Editing an antibody Fv against a HigA antidote protein

A tryptophan in a short loop between two helices was the landmark of this site, with a glycine beside it and charged side chains on the helices to either side. It belonged to the target, a bacterial addiction module antidote protein of the HigA family.

Target sequence: MSQKLTPARVPTPGKILSRELEARGWTQKDLAEIMGRPVQTINEIIRGSKQITPETAIELSQALGTSAEFWTNLEAKYWLL

Starting antibody Fv: VH: QVQLVQSGAEVKKPGSSVKVSCKASGGTFRGDIISWVRQAPGQGLEWMGWILPGSGKTNYAQKFQGRVIITADESSNTAYMELNSLKSEDTAVYYCAKIVRPPVYYDDLNSVTALNIWGQGTMVTVSS VL: DIVLTQTPLSLPVSLGDQASISCRSSQSLLDSDGNTYLHWYLQKPGQSPKLLIYKVSNRASGVPDRFSGSGSGTDFTLKISRVEAEDLGVYFCSQKYSPPRNTFGAGTKLELK

In silico complex, binder last:
């Protein structure tokens, strides 16, 4: 899947996720344990090398208290720009 | 200001249960872990478990597994800790606590990962 | 679970003294992310614990610079350069591991001679 380069000032979905973790005082390992996912998956999402799938968006919404649509919409907006 | 306000002191008999409430205000609730920590008189702090209110996911210390039930009610922003089959050694002050990121932040890549907001504590006395 | 051993359990001081409190863990607290999740709390009589130092050496908001934390691996130290009356109370070290579970040391009571 090809990725479109984005301007440096548009935050990636991974950067938004990293900010959400920082707001809660969670590490990536903490989120991984809460979600029941490998920490490498969380790391790859934060670095931007893995997309947030619909399944992952649901898991993130349950962990972070956001809607699943928040994550799927971020993913769609970022990669279209 | 983020605050945690707990229910009042309780006196219980051995074998009974207690349910302590912890109302959160001034911040988010759904996606924030609420932790429970107790302190027996003259003793140290003992972590009991936590809840993530939005999902209802809990994590309990092994010592309390099977006796503690932690719940949350999103409509009232209130977490609850219920401890069953009380014994005299359960006499303690029970605290709820959470992590809140400080408000000033341009150099805050060094995130706070420690419990920094504590409820006022709830004394539970177990006596015959 | 990780065991935190504090020494001394009681530390009598005069106001103006330097104070040093040790916390030793049963295993390294260096996380795979390179951070060390070792924290210090002060509990004054009749009050809830208050965060003093997080991640070994970072002072929480409003904590005076006479408090400093240091250490690595399994050995950690809290120092107070000049003890004031408001510093009296019980100091706890704490650690966190994933999921965010905590353990606490038994405490060190800082009290007047």
């Amino acid at each position: 899947m090809s990725q479109k380069l984005t301007p440096a000032r548009v935050p990636t979905p991974g950067k938004i996720l990293s900010r959400e973790l920082e707001a809660r005082g969670w590490t990536q390992k903490d989120l991984a344990e809460i979600m029941g996912r490998p920490v490498q998956t969380i790391n790859e999402i934060i670095r931007g090398s893995k997309q947030i799938t619909p399944e992952t968006a649901i898991e993130l919404s349950q962990a972070l208290g956001t809607s699943a649509e928040f994550w799927t919409n971020l993913e769609a907006k970022y990669w279209l720009l | 200001q983020v605050q945690l306000v707990q229910s009042g002191a309780e006196v219980k008999k051995p074998g009974s249960s207690v349910k302590v409430s912890c109302k959160a205000s001034g911040g988010t609730f759904r996606g924030d872990i609420i932790s429970w920590v107790r302190q027996a008189p003259g003793q140290g702090l003992e972590w009991m478990g936590w809840i993530l209110p939005g999902s209802g996911k809990t994590n309990y210390a092994q010592k309390f597994q099977g006796r503690v039930i932690i719940t949350a009610d999103e409509s009232s922003n209130t977490a609850y800790m219920e401890l069953n089959s009380l014994k005299s050694e359960d006499t303690a002050v029970y605290y709820c606590a959470k992590i809140v990121r400080p408000p000033v932040y341009y150099d805050d890549l060094n995130s706070v990962t420690a419990l920094n907001i504590w409820g006022q504590g709830t004394m539970v006395t177990v006596s015959s | 679970d990780i065991v935190l051993t504090q020494t001394p359990l009681s530390l009598p001081v005069s106001l103006g003294d330097q104070a040093s409190i040790s916390c030793r863990s049963s295993q390294s607290l260096l996380d795979s992310d390179g951070n060390t999740y070792l924290h210090w709390y002060l509990q004054k009589p009749g009050q809830s614990p208050k965060l003093l130092i997080y991640k070994v050496s970072n002072r929480a908001s409003g904590v005076p610079d006479r408090f400093s934390g240091s250490g690595s691996g399994t050995d950690f130290t809290l120092k107070i350069s000049r003890v004031e009356a408001e510093d009296l109370g019980v100091y706890f070290c704490s650690q966190k591991y994933s999921p965010p579970r905590n353990t606490f040391g038994a405490g060190t009571k800082l009290e007047l001679k």

All structures and binding outcomes here were computed predictions, not measurements. Binder residues are labelled HC (heavy chain) or LC (light chain) and numbered sequentially along each chain; unlabelled residues belong to the target. Each variant was made from, and compared with, the best design so far, called the incumbent.

The first variant changed HC arginine 101 to isoleucine, HC leucine 109 to proline and LC serine 98 to threonine. In CDR-H3, the arginine had rested against Glu22 and Ala23 and the leucine had grazed Glu22; in CDR-L3, the serine had touched Lys29 and hydrogen-bonded to Asp30. The combination was predicted to be very harmful. No reliable pose emerged, and no single edit could be blamed.

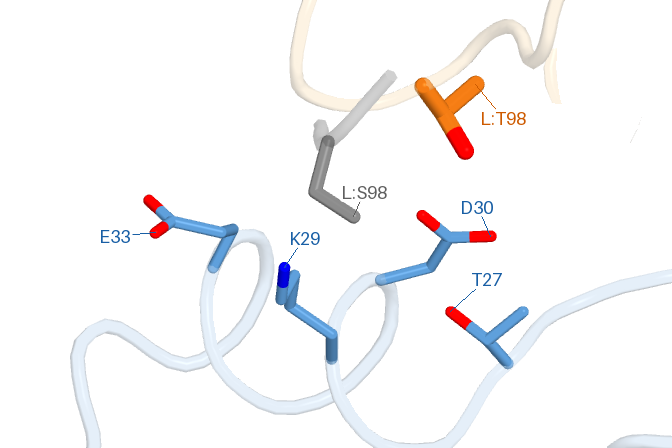
LC serine 98 to threonine, overlaid on the earlier pose near Lys29 and Asp30, with the old side chain gray, the new one orange and target residues blue. The close-ups each come from a single predicted structure, whose polar contacts are dashed; the discussion ignores those that don't recur across predictions.

Next came HC valine 104 to proline, HC tyrosine 105 to phenylalanine and LC proline 100 to histidine. Only the LC proline had made steady contact, against Asp30. These edits were predicted to be helpful, and the variant became the incumbent. LC His100 formed a backbone hydrogen bond to Asp30, while both HC positions still lacked steady contact. That bond may have anchored CDR-L3, though its contribution was not isolated.

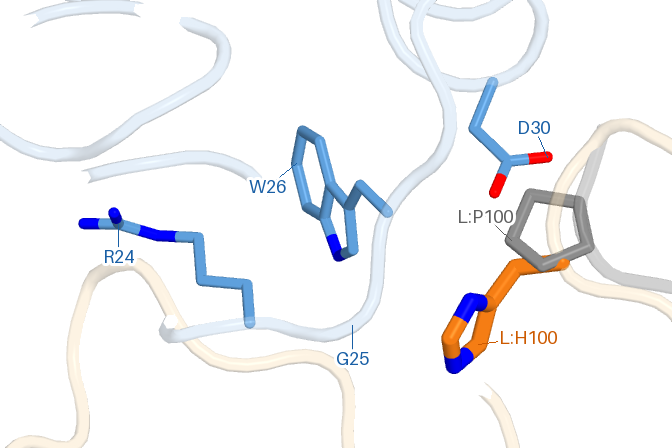
LC proline 100 to histidine, with Trp26 and Asp30.

HC proline 102 to leucine, HC threonine 113 to histidine and LC tyrosine 97 to glycine followed. The threonine had lain against Gly25, and the others had no lasting contact. This set was also predicted to be helpful and was carried forward. HC His113 covered both Gly25 and Trp26, and LC Gly97 brushed Asp30. HC Ser111 and LC Ser98 gained hydrogen bonds to the backbones of Glu22 and Asp30, respectively, suggesting that both loops had settled into a closer fit.

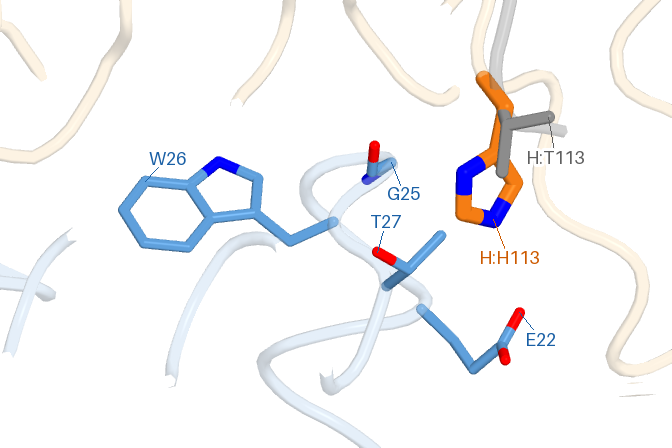
HC threonine 113 to histidine, with Gly25 and Trp26.

HC valine 100 to lysine altered a CDR-H3 residue that had no consistent target partner. The edit was predicted to be very helpful and joined the incumbent. Yet the lysine only grazed Ala23, and the backbone hydrogen bond from HC Gly31 to Arg24 disappeared. The contacts did not explain the gain.

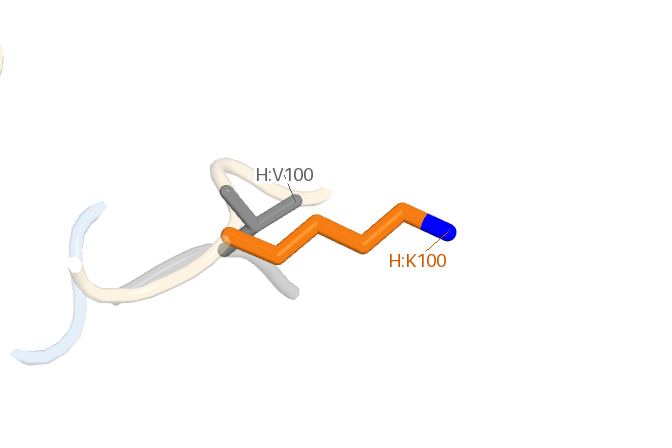
HC valine 100 to lysine, with no target residue close enough to draw.

LC histidine 100 to leucine replaced a residue that by now touched and hydrogen-bonded to both Trp26 and Asp30. The swap was predicted to be harmless, leaving the incumbent in place. Leucine lost the bond to Trp26 but kept the packing and the backbone bond to Asp30, while HC Lys57 gained contact with Ile34. The histidine's side-chain hydrogen bond therefore seemed dispensable.

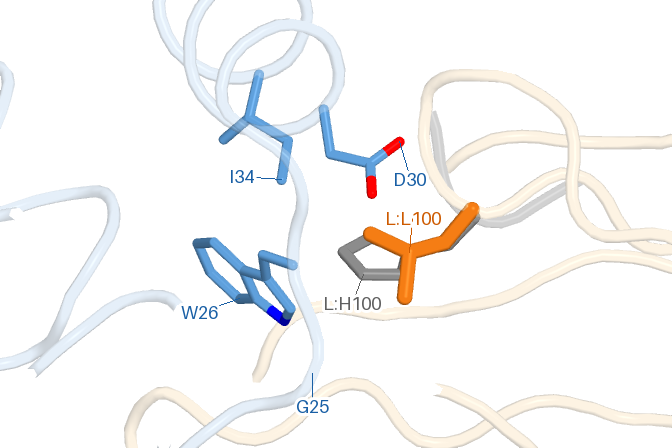
LC histidine 100 to leucine, with Trp26, Asp30 and Ile34.

Another variant combined HC tyrosine 106 to alanine, HC asparagine 110 to glutamine and LC proline 99 to glycine. The tyrosine had skimmed Arg19, the asparagine had no steady partner, and the proline had leaned on Glu33. Together they were predicted to be harmless, but were not kept. HC Ala106 and LC Gly99 made backbone hydrogen bonds to Arg19 and Glu33, respectively, and HC Gln110 brushed Glu22. Packing shifted around Ile34 and Arg19, and lost bonds to the Ile34 and Glu22 backbones perhaps cancelled the gains.

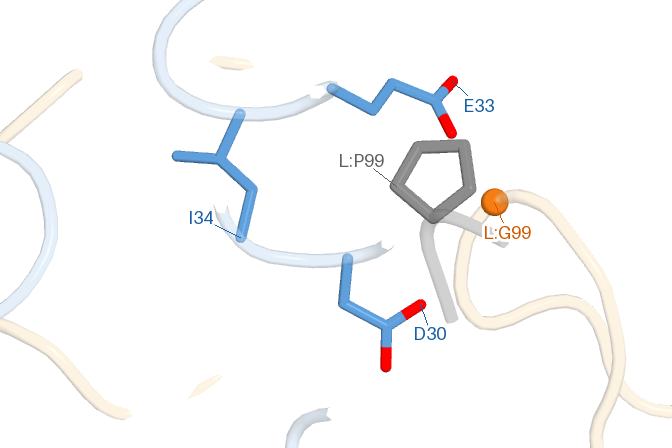
LC proline 99 to glycine, with Asp30, Glu33 and Ile34.

LC glycine 97 to alanine added a methyl group to a residue lightly touching Asp30. It was predicted to be very harmful, and the complex could not be modelled confidently. The remodelled CDR-L3 may have needed a backbone shape accessible to glycine, although earlier designs had accommodated tyrosine here.

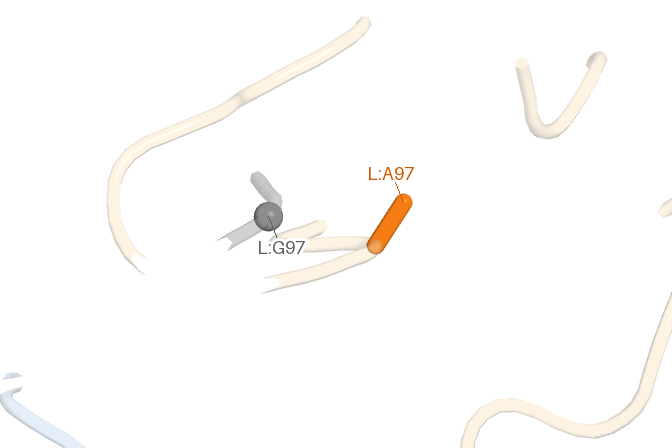
LC glycine 97 to alanine, with no target residue within drawing range.

LC proline 99 to glycine was then tried alone, removing the ring that lay against Glu33. This time the edit was predicted to be very harmful, with no dependable pose. Glycine probably loosened the loop, a cost that the accompanying HC edits had apparently offset before.

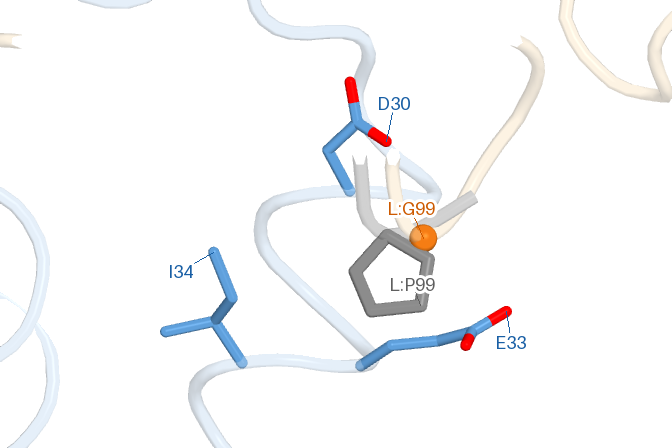
LC proline 99 to glycine, overlaid on the earlier pose near Glu33.

The next edits were HC arginine 101 to serine, HC leucine 109 to isoleucine and LC serine 98 to arginine. The HC arginine had pressed against Ala23 and the like-charged Arg24, and the leucine had grazed Glu22. The LC serine had hydrogen-bonded to Asp30, Glu33 and the backbones of Lys29 and Asp30. The variant was predicted to be very harmful. LC Arg98 formed a salt bridge with Glu33 and HC Ile109 met Glu22 and Ala23, but HC Ser101 scarcely reached its partners. The new contacts likely could not repay the lost hydrogen-bond network and packing.

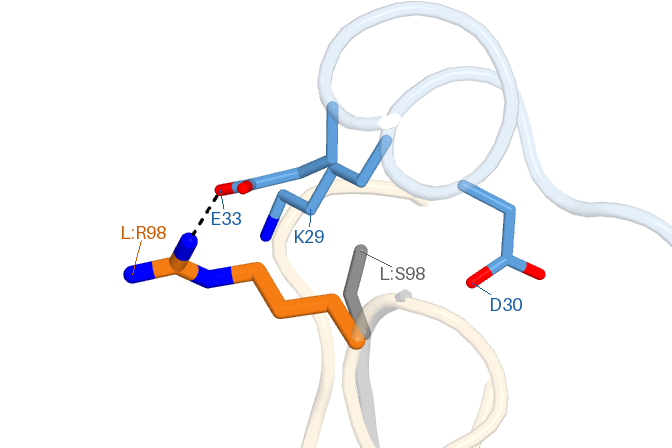
LC serine 98 to arginine, with Lys29, Asp30 and Glu33.

HC aspartate 32 to leucine, at a CDR-H1 position skimming Arg24, came with HC arginine 101 to isoleucine and LC serine 98 to aspartate, which replaced the same packing arginine and hydrogen-bonding serine. The result was predicted to be very harmful and gave no credible pose. An aspartate beside Asp30 and Glu33 could have been repelled, but either HC edit might also have contributed.

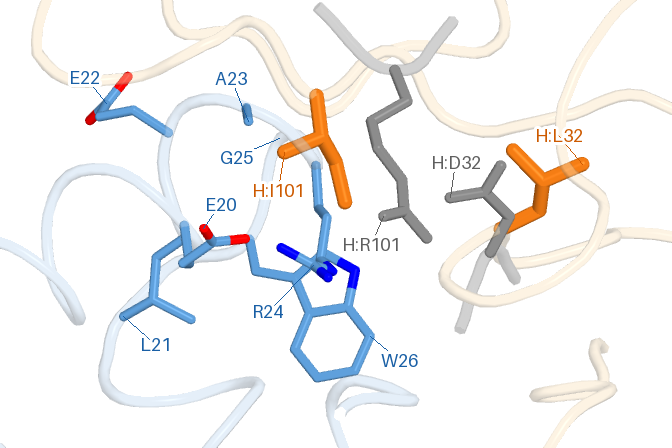
HC arginine 101 to isoleucine and HC aspartate 32 to leucine, overlaid on the earlier pose near Ala23 and Arg24.

HC isoleucine 99 to leucine, HC arginine 101 to lysine and LC tyrosine 37 to tryptophan were made together. The isoleucine had covered Gly25, the arginine Ala23 and Arg24, and the CDR-L1 tyrosine Thr27. Although chemically conservative, the set was predicted to be very harmful. HC Leu99 additionally reached Arg24 and LC Trp37 reached Gly25, but HC Lys101 lost Ala23. Backbone bonds at Ala23 and Glu22 vanished, as did the contact of HC Leu52 with Trp26, suggesting that altered side-chain shapes had disturbed the wider fit.

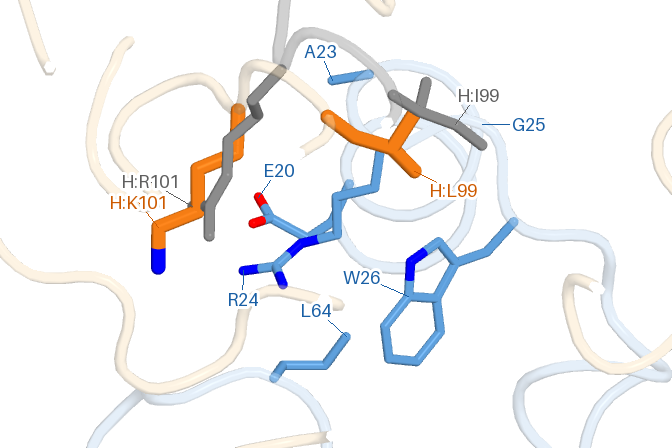
HC arginine 101 to lysine and HC isoleucine 99 to leucine, with Ala23, Arg24 and Gly25.

LC proline 99 to asparagine put a polar side chain where the ring had met Glu33. This was predicted to be very harmful, and no pose could be trusted. As with the lone glycine edit, losing proline's backbone constraint was a plausible cause.

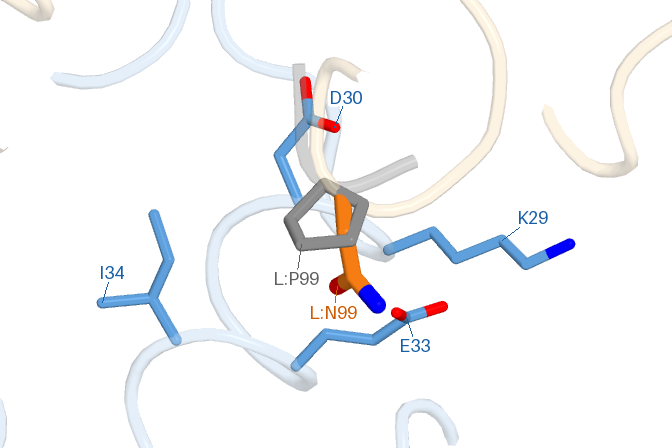
LC proline 99 to asparagine, overlaid on the earlier pose near Asp30 and Glu33.

In CDR-H2, HC leucine 52 to glycine removed a side chain nestled against Trp26 and Ala63. The removal was predicted to be harmful. Glycine made no steady contact, and LC Ser98 lost much of its hydrogen bonding. Giving up this hydrophobic cover seemed to cost more than was recovered elsewhere, including a new salt bridge from HC Arg101 to Glu20.

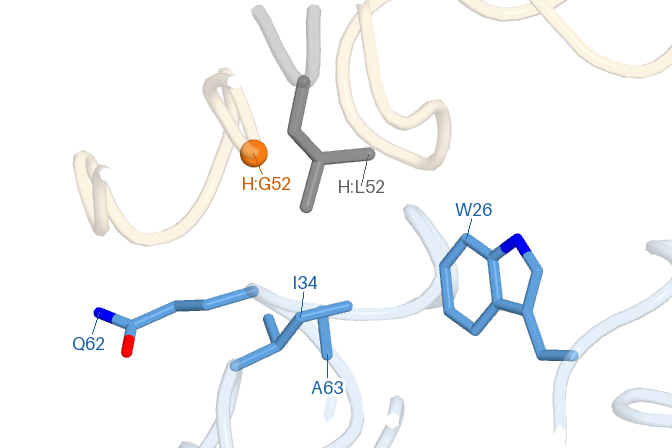
HC leucine 52 to glycine, with Trp26 and Ala63.

HC isoleucine 33 to threonine changed another neighbour of Trp26, this one in CDR-H1. Predicted to be very harmful, it left no reliable pose. Threonine kept the branching but was smaller and more polar, probably a poor match for the tryptophan's ring.

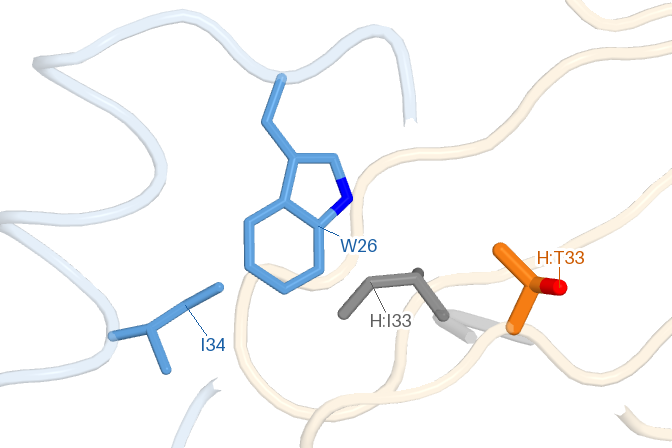
HC isoleucine 33 to threonine, with Trp26 and Ile34.

LC lysine 96 to isoleucine replaced the salt-bridge partner of Asp30. It too was predicted to be very harmful, and the binder could not be placed confidently. A nonpolar side chain presumably left the target's carboxylate without a balancing charge.

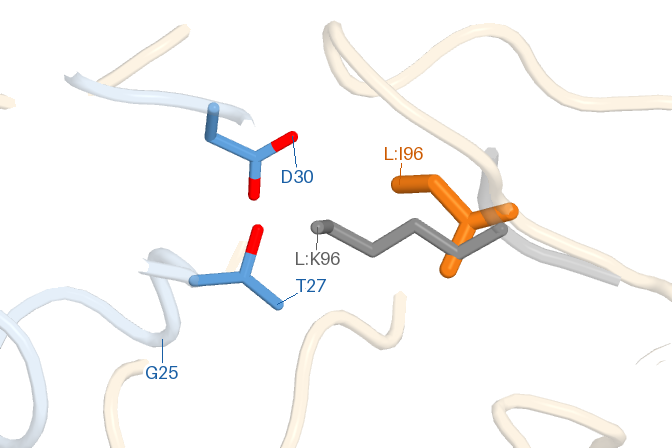
LC lysine 96 to isoleucine, overlaid on the earlier pose near Thr27 and Asp30.

HC serine 55 to leucine enlarged a CDR-H2 residue that had just reached Gln62. The edit was predicted to be harmless and was not retained. Leucine sat more fully against Gln62, while HC Lys57 traded its hydrogen bond to the Ile34 backbone for packing. Extra contact with this polar residue appeared to offer little net benefit.

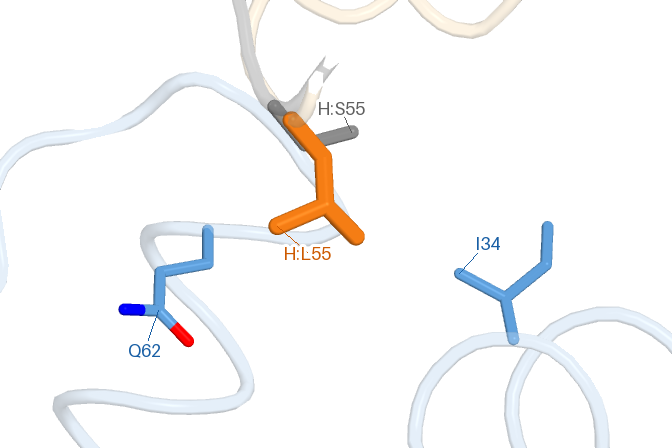
HC serine 55 to leucine, with Ile34 and Gln62.

Within CDR-H3, HC isoleucine 99 to serine accompanied HC lysine 100 to alanine and HC serine 111 to histidine. The old residues had, respectively, covered Gly25, grazed Ala23 and hydrogen-bonded to the Glu22 backbone. The trio was predicted to be very harmful. HC Ser99 only brushed Arg24, HC Ala100 still grazed Ala23, HC His111 had no steady contact, and HC Arg101 lost Ala23. Reduced packing, the missing hydrogen bond and removal of the lysine could each have mattered.

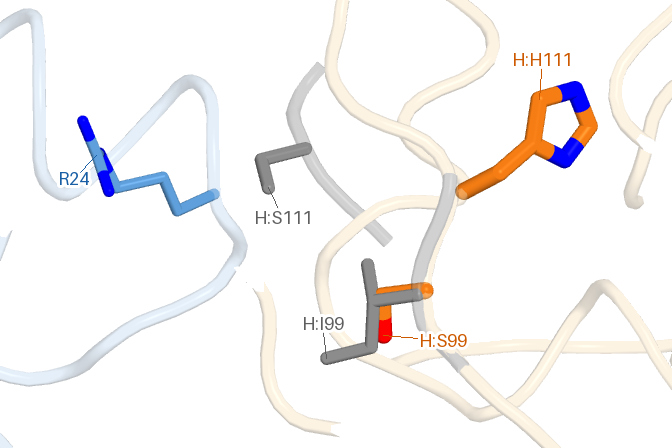
HC serine 111 to histidine and HC isoleucine 99 to serine near Arg24, with the old binder overlaid on the new pose.

HC leucine 102 to lysine changed a residue that touched Ala23 and shared a backbone-to-backbone hydrogen bond with it. The edit was predicted to be harmless, and the incumbent stood. Lysine preserved both interactions, although HC Ser111 lost its packing against Glu22. This position seemed to work largely through its backbone.

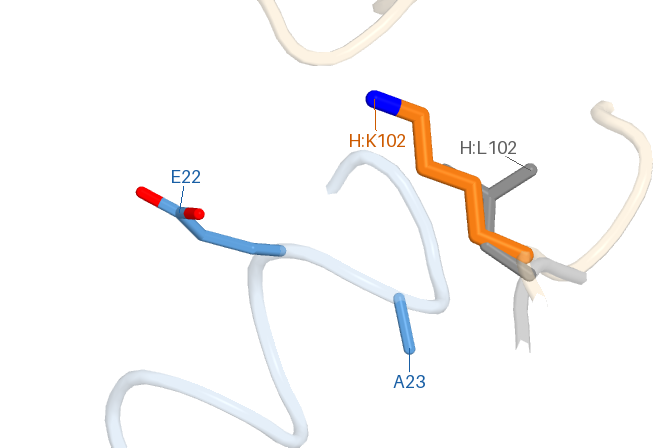
HC leucine 102 to lysine, with Glu22 and Ala23.

The best design overall was the fourth variant, predicted to bind far better than the start and modelled with a confident interface. It carried HC Lys100, HC Leu102, HC Pro104, HC Phe105, HC His113, LC Gly97 and LC His100.

Final sequence: VH: QVQLVQSGAEVKKPGSSVKVSCKASGGTFRGDIISWVRQAPGQGLEWMGWILPGSGKTNYAQKFQGRVIITADESSNTAYMELNSLKSEDTAVYYCAKIKRLPPFYDDLNSVHALNIWGQGTMVTVSS VL: DIVLTQTPLSLPVSLGDQASISCRSSQSLLDSDGNTYLHWYLQKPGQSPKLLIYKVSNRASGVPDRFSGSGSGTDFTLKISRVEAEDLGVYFCSQKGSPHRNTFGAGTKLELK

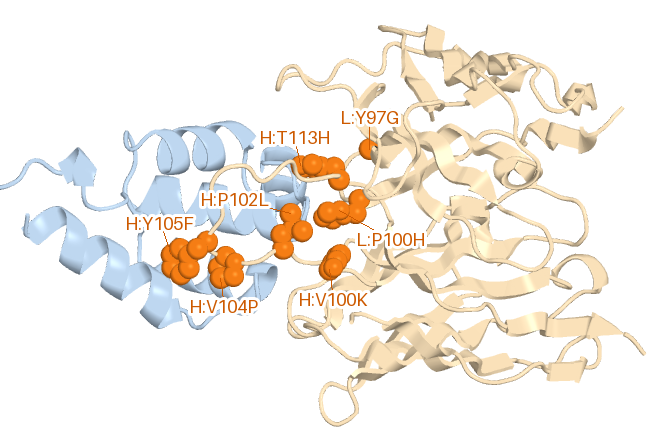
The final complex, with the target pale blue, the binder pale orange and side chains that differ from the start as orange spheres.

The predictions favored hydrophobic cover for Trp26 from HC Ile33 and HC Leu52, and a positive partner for Asp30 in LC Lys96. They also favored LC Gly97 and LC Pro99, probably for loop shape, and HC Lys100, for reasons the contacts left unclear. Evidence from combined edits, which was less certain, supported small hydrogen-bonding side chains at LC Ser98 and HC Ser111, and close packing along Ala23 to Trp26 by HC Ile99, HC Arg101 and HC His113. There was room for leucine at HC 55 or LC 100, and for lysine at HC 102. The changes to avoid, on these predictions, were shrinking the HC hydrophobic residues around Trp26 or making them polar, removing the charge facing Asp30, and disturbing the glycine and proline of CDR-L3.